# Fitting a nanobody to an integrase surface

The surface this nanobody covers, on an integrase from Pseudomonadota, is made of helices and their adjoining loops, with nonpolar side chains lying among charged and polar ones.

The target, possibly a single domain of the integrase: MVLNEVFGLLKSIGAVRSESEFSKDWLGRSECYLRSLRFVGTEPSISTIAVCASKLQHYGKRMCATHEHEYLGKRFLSLAEQCHAYINSTAEQTWMASL

The starting nanobody: QVQLVESGGALVQPGGSLRLSCAASGFTFSESIMRWYRQAPGKEREWVATIFGGFGETAYEDSVKGRFTISRDDARNTVYLQMNSLKPEDTAVYYCAKDEKIHEDGGIRHSWGQGTQVTVSS

Computed backbone of the complex, before any changes:
């Protein structure tokens, strides 16, 4: 879900050219990572989402330093917040399942 | 290969209007962020306007807000800049740009067109 929105934004600015490039170069996973998740019907790992959030914050903060890129930087930071919300929700589901 | 070709630059009187076009090829235009920049003689190139892909959100440099309108036609792979209420300080070479890569400092590398001259003079 959130990773699809991140991929779309990065593709729109040319930071990645394909889903395989996004999986490998941005997420640090195999080229097939997102395709494999869809095929199996599984959710991305918390560690993968955390890497994505960290990169979004890194670039987003620097983009916000200029008026020219501020709007794009805010979109990066907003997506990082969505990544953090996913991590928290997933972790909560995990420990609540043991109750 | 990315190609960007600007056109529509002309000599106009103060208060006049002009519409610039940028024909694009070599990439998925409908998904790309497109921008206009300008460079006056002896000055650095400065950002003017941005249009996003998808819903087409826009942003403008403060001095052109309300006078300039950026738009896109995804069927024709073309971005436009409608310039109204032109002033002598708008005189510049206008460049179309496509975002390429994010630098470590958060800046963005661009592919550029050749530019089109706009002159506002009585």
């Amino acid at each position: 879900m959130v990773l699809n929105e991140v991929f779309g934004l990065l593709k729109s600015i040319g930071a990645v050219r394909s889903e395989s490039e996004f999986s490998k170069d941005w997420l640090g996973r195999s080229e097939c990572y997102l395709r494999s998740l869809r095929f199996v019907g599984t959710e991305p790992s918390i560690s993968t989402i955390a890497v994505c959030a960290s990169k979004l914050q890194h670039y987003g903060k620097r983009m916000c330093a200029t008026h020219e890129h501020e709007y794009l930087g805010k979109r990066f930071l907003s997506l990082a917040e969505q990544c953090h919300a996913y991590i928290n929700s997933t972790a909560e589901q995990t420990w609540m399942a043991s109750l | 290969q990315v190609q960007l070709v600007e056109s529509g630059g002309a000599l106009v009187q103060p208060g006049g209007s002009l519409r610039l076009s940028c024909a694009a090829s070599g990439f998925t235009f409908s998904e790309s962020i497109m921008r206009w920049y300008r460079q006056a003689p002896g000055k650095e190139r400065e950002w003017v306007a941005t249009i996003f892909g998808g819903f087409g959100e826009t942003a403008y440099e403060d001095s052109v807000k309300g006078r300039f309108t950026i738009s896109r036609d995804d069927a024709r792979n073309t971005v436009y800049l409608q310039m109204n209420s032109l002033k002598p300080e708008d005189t510049a070479v206008y460049y179309c740009a496509k975002d390429e890569k994010i630098h470590e400092d958060g800046g963005i590398r661009h592919s550029w067109g050749q530019g089109t001259q706009v002159t506002v003079s009585s």

Residues are numbered sequentially along each chain, not by an antibody scheme, and CDR1, CDR2 and CDR3 are the nanobody's binding loops. Every structure and binding outcome here is computed rather than measured.

## I33S

The binder's I33, in CDR1, rests against target S12 and I13 and shares a backbone hydrogen bond with S12. With I33S, does the binder become less sticky?

No, it is predicted to be about equally sticky, so the start remains the best design so far. Serine keeps the backbone bond and adds hydrogen bonds to S12 but gives up I13. The polar gain may offset the lost packing.

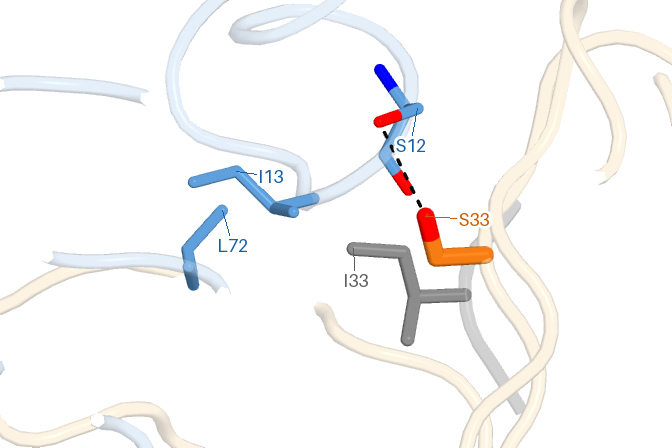
I33S near target S12, I13 and L72, with the old side chain gray, the new one orange and target residues blue. Only one of the repeated predictions is pictured each time, with dashes for its possible hydrogen bonds; some don't hold up in repeat predictions, and the text doesn't count them.

## I108H

In CDR3, the binder's I108 lies against target H69. If the binder carried I108H, would binding get stronger?

No, it is predicted to weaken, and isoleucine stays. The variant has no reliable placement on the target, so its contacts are unknown. A polar ring may suit this spot less well than a branched hydrocarbon.

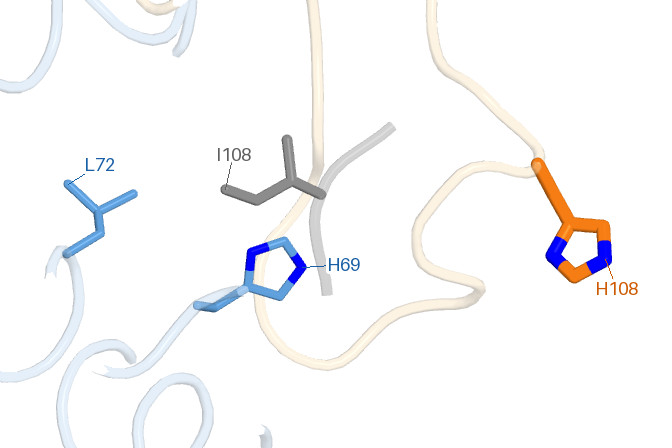
I108H laid onto the earlier design's pose, beside target H69 and L72.

## F55D

The binder's F55, in CDR2, makes no lasting contact with the target. Is F55D beneficial, detrimental or neutral?

It is predicted to be beneficial, and this becomes the best design so far. Aspartate forms a salt bridge with target R75. The gain probably comes from replacing an idle ring with a negative charge within reach of a positive one.

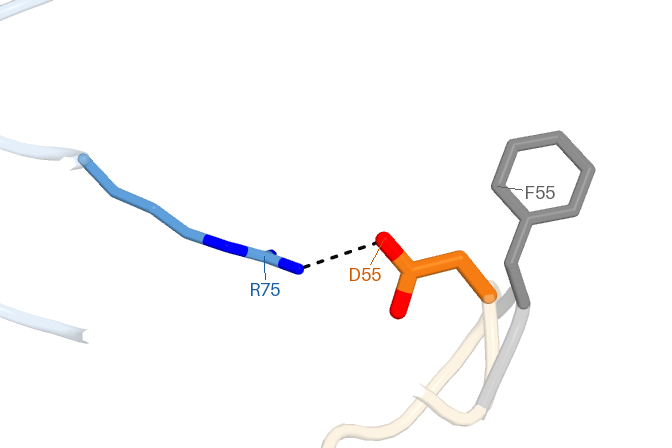
F55D and target R75.

## E57W

Nearby in CDR2, the binder's E57 leans on target Y71 and also forms a salt bridge with R75. Does E57W make the binder less sticky?

Yes, far less sticky in the prediction, and the change is dropped. No dependable bound arrangement emerges. Tryptophan cannot pair its way into a salt bridge, and its bulk may also be hard to accommodate.

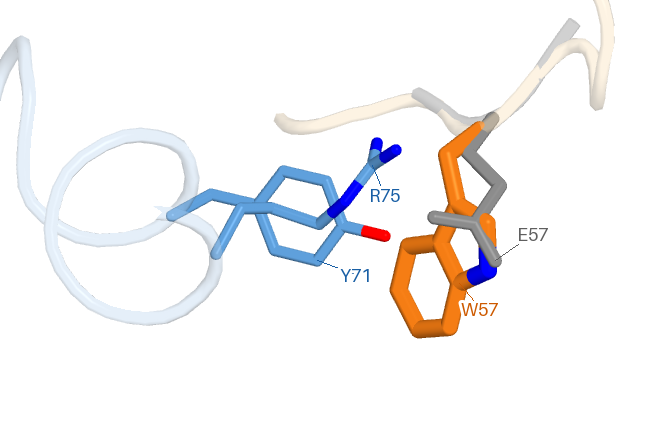
E57W beside target Y71 and R75.

## R35S and H110A

The binder's R35, in CDR1, grazes target E68, H69 and L72, while its H110, in CDR3, just reaches E68. Would R35S with H110A strengthen binding?

No, predicted binding weakens greatly, and neither change is kept. The variant cannot be placed with confidence. Losing a positive charge near the acidic E68 is a plausible cause, but the effects of the two changes cannot be separated.

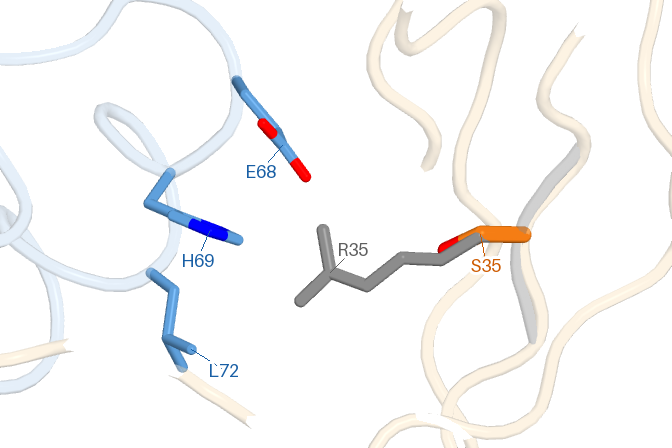
R35S laid onto the earlier design's pose, near target E68, H69 and L72.

## I33S again

The binder now carries D55, and its I33 still touches target S12 and I13, with a backbone bond to S12. In this setting, is I33S beneficial, detrimental or neutral?

It is strongly beneficial in the prediction and is carried forward. Serine keeps the backbone bond and adds a hydrogen bond to S12. Elsewhere, binder R35 gains a hydrogen bond to target H69 and binder F52 reaches target L9, while binder E57 and I102 lose their packing against target Y71 and I13, respectively. Since the same change is neutral without D55, the two may together favor a slightly different seating.

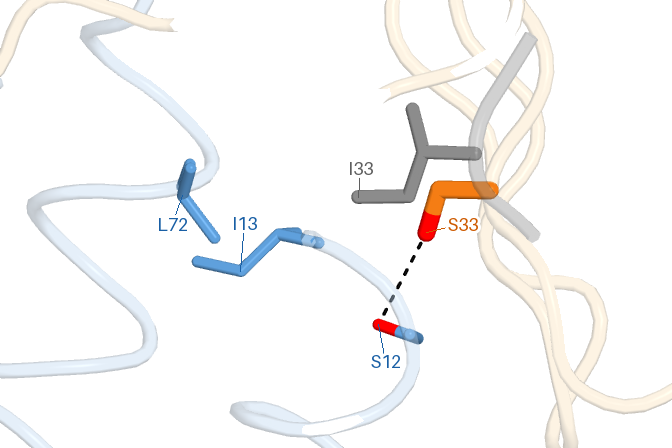
I33S with target S12, I13 and L72.

## I102L

The binder's I102, in CDR3, sits in a largely nonpolar patch formed by target A15, Y59, M63 and F76. With I102L, does the binder lose stickiness?

No, it is predicted to become stickier, and leucine joins the best design so far. It touches the same residues, and binder I108 now meets target I13. Leucine branches farther from the backbone than isoleucine, which may let the loop settle more comfortably.

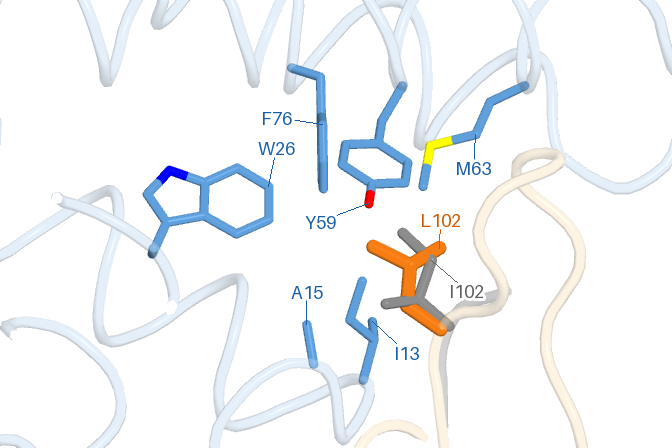
I102L among target A15, W26, Y59, M63 and F76.

## E31D

In CDR1, the binder's E31 lies along target K11 and forms a salt bridge with it. Would binding get stronger with E31D?

No, predicted binding stays about the same, and E31 remains. Aspartate keeps the salt bridge without the packing, and binder S33 gains a hydrogen bond to the backbone of target S12. Either length of acidic side chain seems adequate.

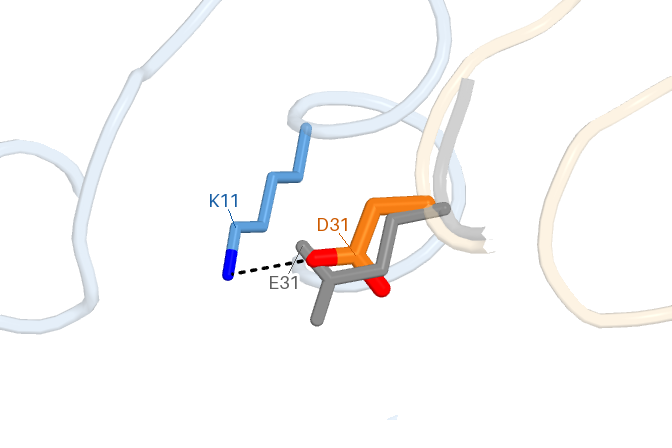
E31D and target K11.

## K101G

The binder's K101, in CDR3, only brushes target I13 and G14. Does K101G help, hurt or make no difference?

It makes little predicted difference and is not kept. Glycine forms a backbone hydrogen bond with I13. Binder S33 gains a bond to the backbone of target S12 and binder L102 reaches target W26, but binder I108 leaves I13. The lysine side chain appears to contribute little.

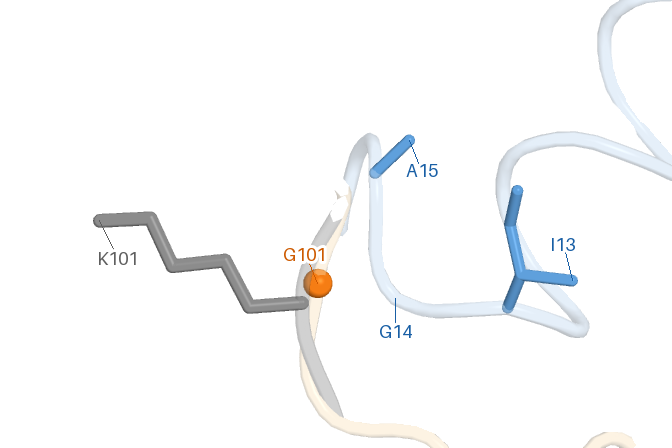
K101G near target I13, G14 and A15.

## L102K

The binder's L102 nestles against target A15, Y59, M63 and F76. Does L102K leave the binder less sticky?

Yes, it is predicted to be much less sticky, so leucine stays. There is no trustworthy bound structure to inspect. Burying a charge in a nonpolar patch is costly, which would explain why both isoleucine and leucine fare better.

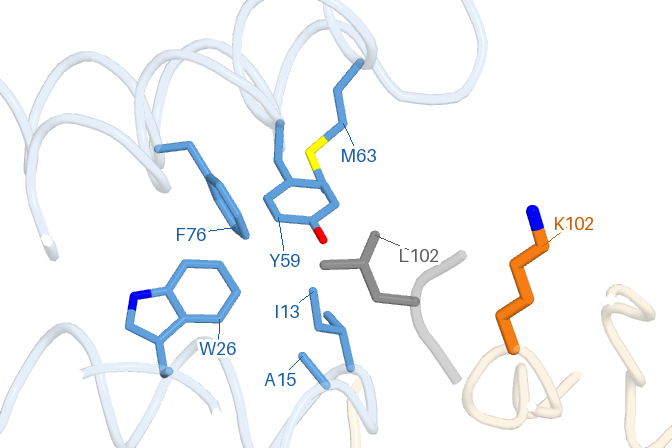
L102K laid onto the earlier design's pose, among target A15, Y59, M63 and F76.

## E57W again

In the best design so far, the binder's E57 makes a hydrogen bond to target Y71. Would E57W strengthen binding here?

No, computed binding again falls sharply, and glutamate is retained. Tryptophan loses the bond to Y71 and merely skims target R75. A similar result in two settings suggests that the large ring is a poor substitute for a flexible acid here.

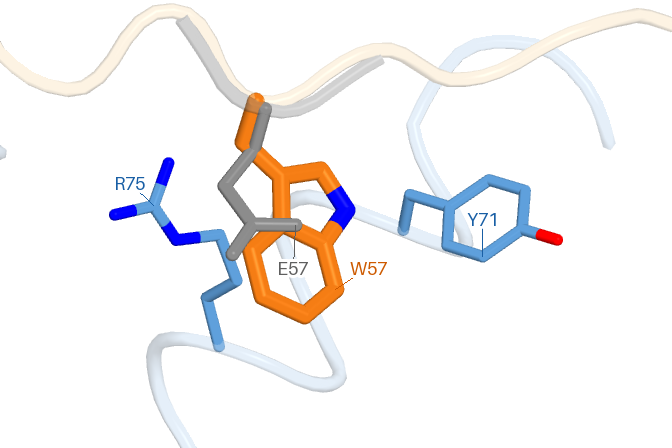
E57W with target Y71 and R75.

## D55F

The binder's D55 forms a salt bridge with target R75, and D55F restores the starting residue. Is that beneficial, detrimental or neutral?

It is predicted to be highly detrimental, so D55 stays. Phenylalanine finds no stable contact. Binder E57 takes up a salt bridge with R75 but loses its bond to target Y71, and binder F52 parts from target L9. By pairing with R75, D55 may help its neighbors hold their own contacts.

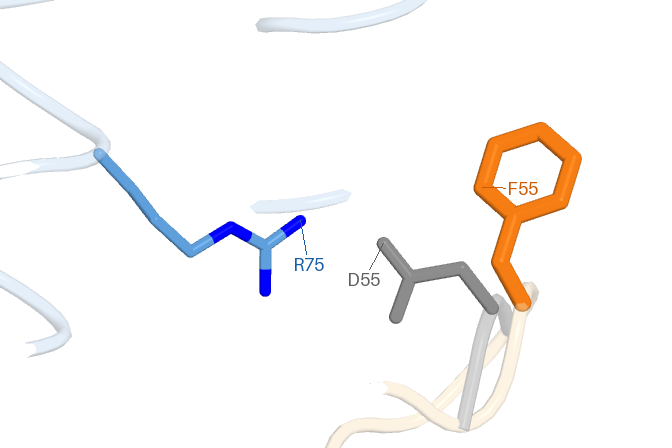
D55F and target R75.

## D99Y

The binder's D99, in CDR3, rests on target I13. With D99Y, does the binder become less sticky?

No, its predicted stickiness is about equal, and D99 remains. Tyrosine touches both I13 and target L72. Binder R35 bonds to the backbone of target E68, the backbone of binder E104 bonds to target Y59, and binder I108 trades target I13 for M63. The added contacts do not explain the flat result, though they suggest there is room for a ring.

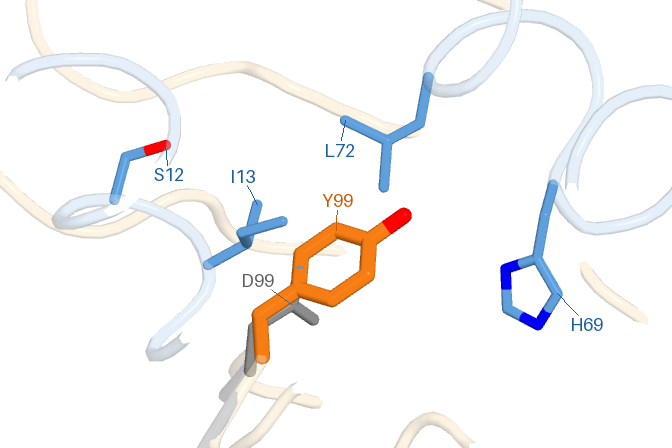
D99Y near target S12, I13, H69 and L72.

## D99R

D99R puts a positive charge where the binder's aspartate meets target I13. Would binding get stronger?

No, it is predicted to weaken severely, and the change is set aside. No convincing bound arrangement appears. Because tyrosine is tolerated, neither size nor loss of the acid is an obvious cause, and the positive charge is the likelier problem.

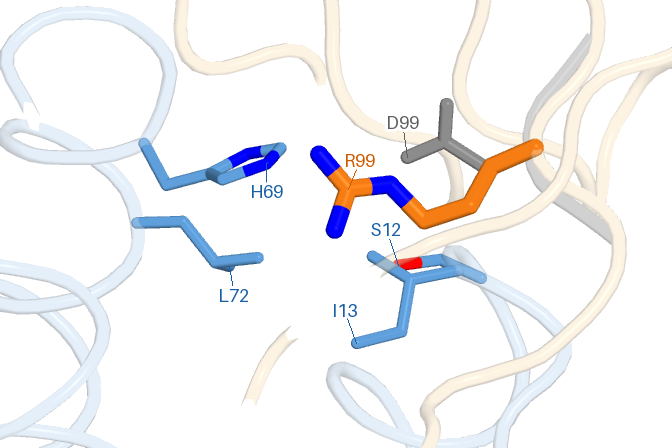
D99R near target S12, I13, H69 and L72.

## E57F and T58V

In CDR2, the binder's E57 hydrogen-bonds to target Y71, which binder T58 touches only lightly. Are E57F and T58V together beneficial, detrimental or neutral?

They are very detrimental in the prediction, and both are dropped. F57 lies against target R75 without bonding to Y71, V58 has no consistent contact, and binder L102 gains target W26. Losing the glutamate would fit the tryptophan results, although T58V may share the blame.

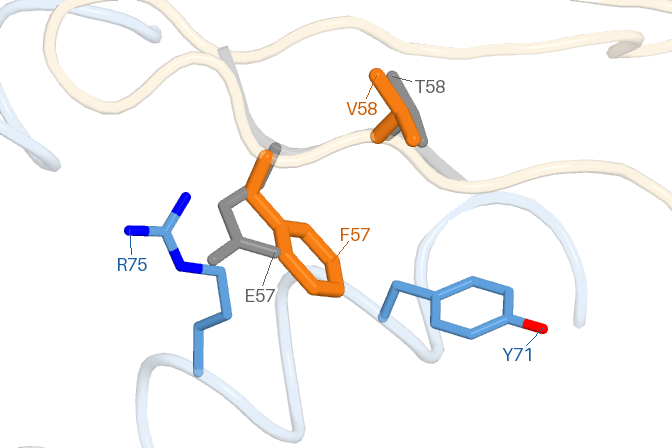
E57F and T58V beside target Y71 and R75.

## G53S

The binder's G53, in CDR2, makes only glancing contact with target S12. Is the G53S design less sticky?

Yes, its predicted stickiness drops steeply, and glycine stays. Serine likewise just grazes S12, and binder I108 loses target I13. These contacts hardly account for so large a loss. The loop may need a backbone shape that glycine adopts more easily.

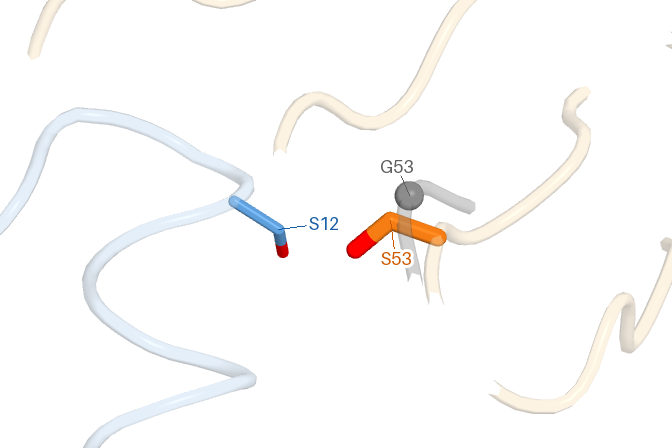
G53S and target S12.

## G53E and E100K

Binder G53 skims target S12, and binder E100, in CDR3, skims target I13 and G14. If the binder carried G53E and E100K, would it bind more strongly?

No, it is predicted to bind far more weakly, and neither change is kept. E53 presses against S12, hydrogen-bonds to it and forms a salt bridge with target R75, while K100 stays peripheral. Binder E57 gains packing against target Y71, but binder D55 loses its bridge to R75, binder S33 a bond to S12, and binder F52 its contact with target L9. E53 may displace useful partners, though E100K could also contribute.

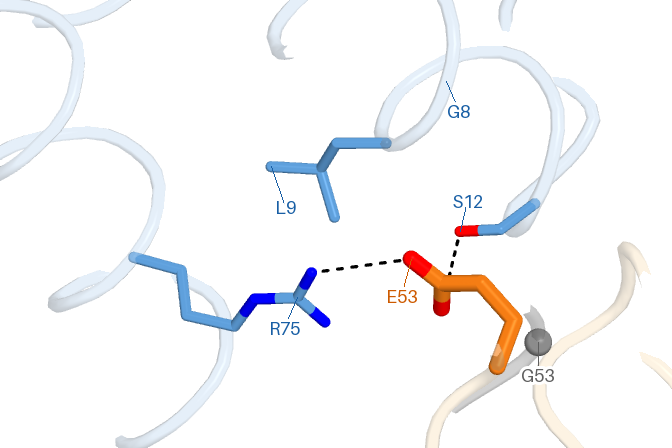
G53E near target G8, L9, S12 and R75.

## H103L and H110L

In CDR3, the binder's H103 and H110 make faint contact with target Y59 and E68, respectively. Do H103L and H110L together help, hurt or change nothing?

They are predicted to help, and both are carried forward. L103 still only brushes Y59, L110 has no regular contact, and binder L102 exchanges target M63 for W26. The contacts offer no clear explanation, and neither leucine can be credited alone.

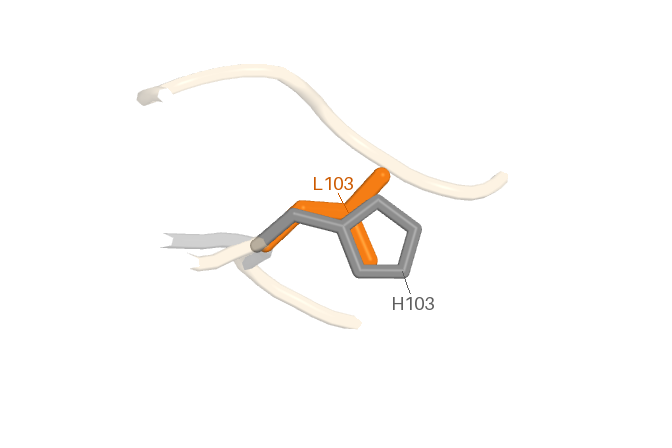
H103L, with no target residue close enough to be drawn.

## S32Y

The binder's S32, in CDR1, scarcely reaches target S12. Does S32Y make the binder less sticky?

No, it is predicted to be about as sticky, and S32 remains. Tyrosine lightly touches target K11, S12 and G14, while binder S33 loses its packing against S12. The ring probably sits too loosely to add much.

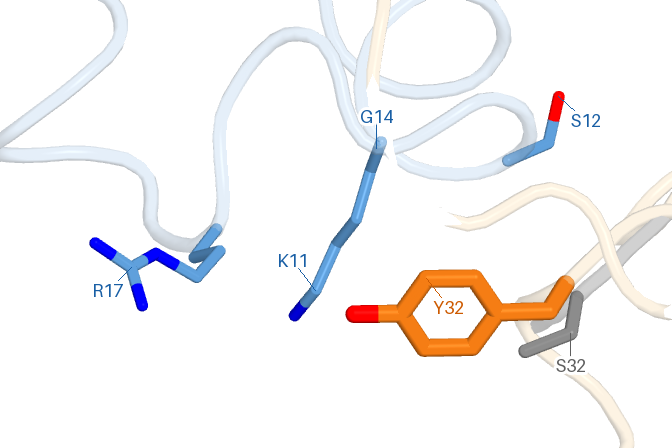
S32Y near target K11, S12, G14 and R17.

## The resulting nanobody

The best design overall carries I33S, F55D, I102L, H103L and H110L. It is predicted to bind far better than the start, and its interface is modelled with confidence.

Its sequence: QVQLVESGGALVQPGGSLRLSCAASGFTFSESSMRWYRQAPGKEREWVATIFGGDGETAYEDSVKGRFTISRDDARNTVYLQMNSLKPEDTAVYYCAKDEKLLEDGGIRLSWGQGTQVTVSS

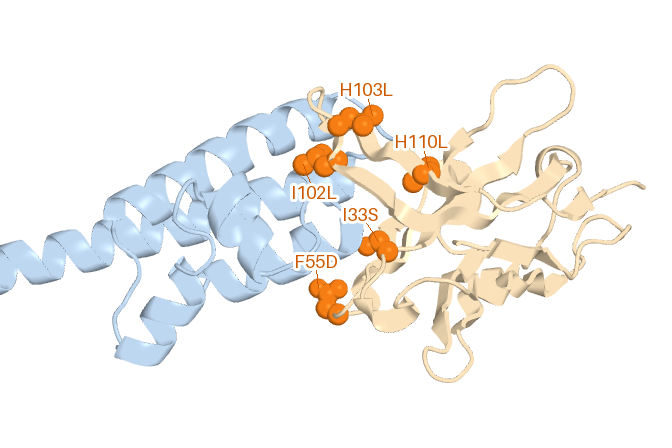
The whole final complex, with the target pale blue, the binder pale orange and the side chains that differ from the start as orange spheres.

## What this target wants from a binder

Around target Y71 and R75, the predictions favor an acidic CDR2, with binder D55 pairing with R75 and binder E57 bonding to Y71. Beside them, the binder's aromatic F52 covers target L9, Y71, L72 and R75, and glycine is preferred at binder position 53.

In CDR1, they favor serine at position 33 to hydrogen-bond with target S12, an advantage seen only once D55 is present. Either acid at binder position 31 serves for target K11. Binder R35 bonds to target H69, while the framework's Y37 and W47, never varied here, meet target E68.

In CDR3, they favor nonpolar side chains: leucine at position 102 against target A15, W26 and Y59, and isoleucine at 108 against target I13, H69 and L72. Leucines at binder positions 103 and 110 are favored as a pair, and tyrosine at 32 or 99 and glycine at 101 are tolerated.

On the binder, the predictions argue against aromatic rings at 55 and 57, positive charges at 99 and 102, histidine at 108, a side chain at 53, and shortening R35 and H110 together.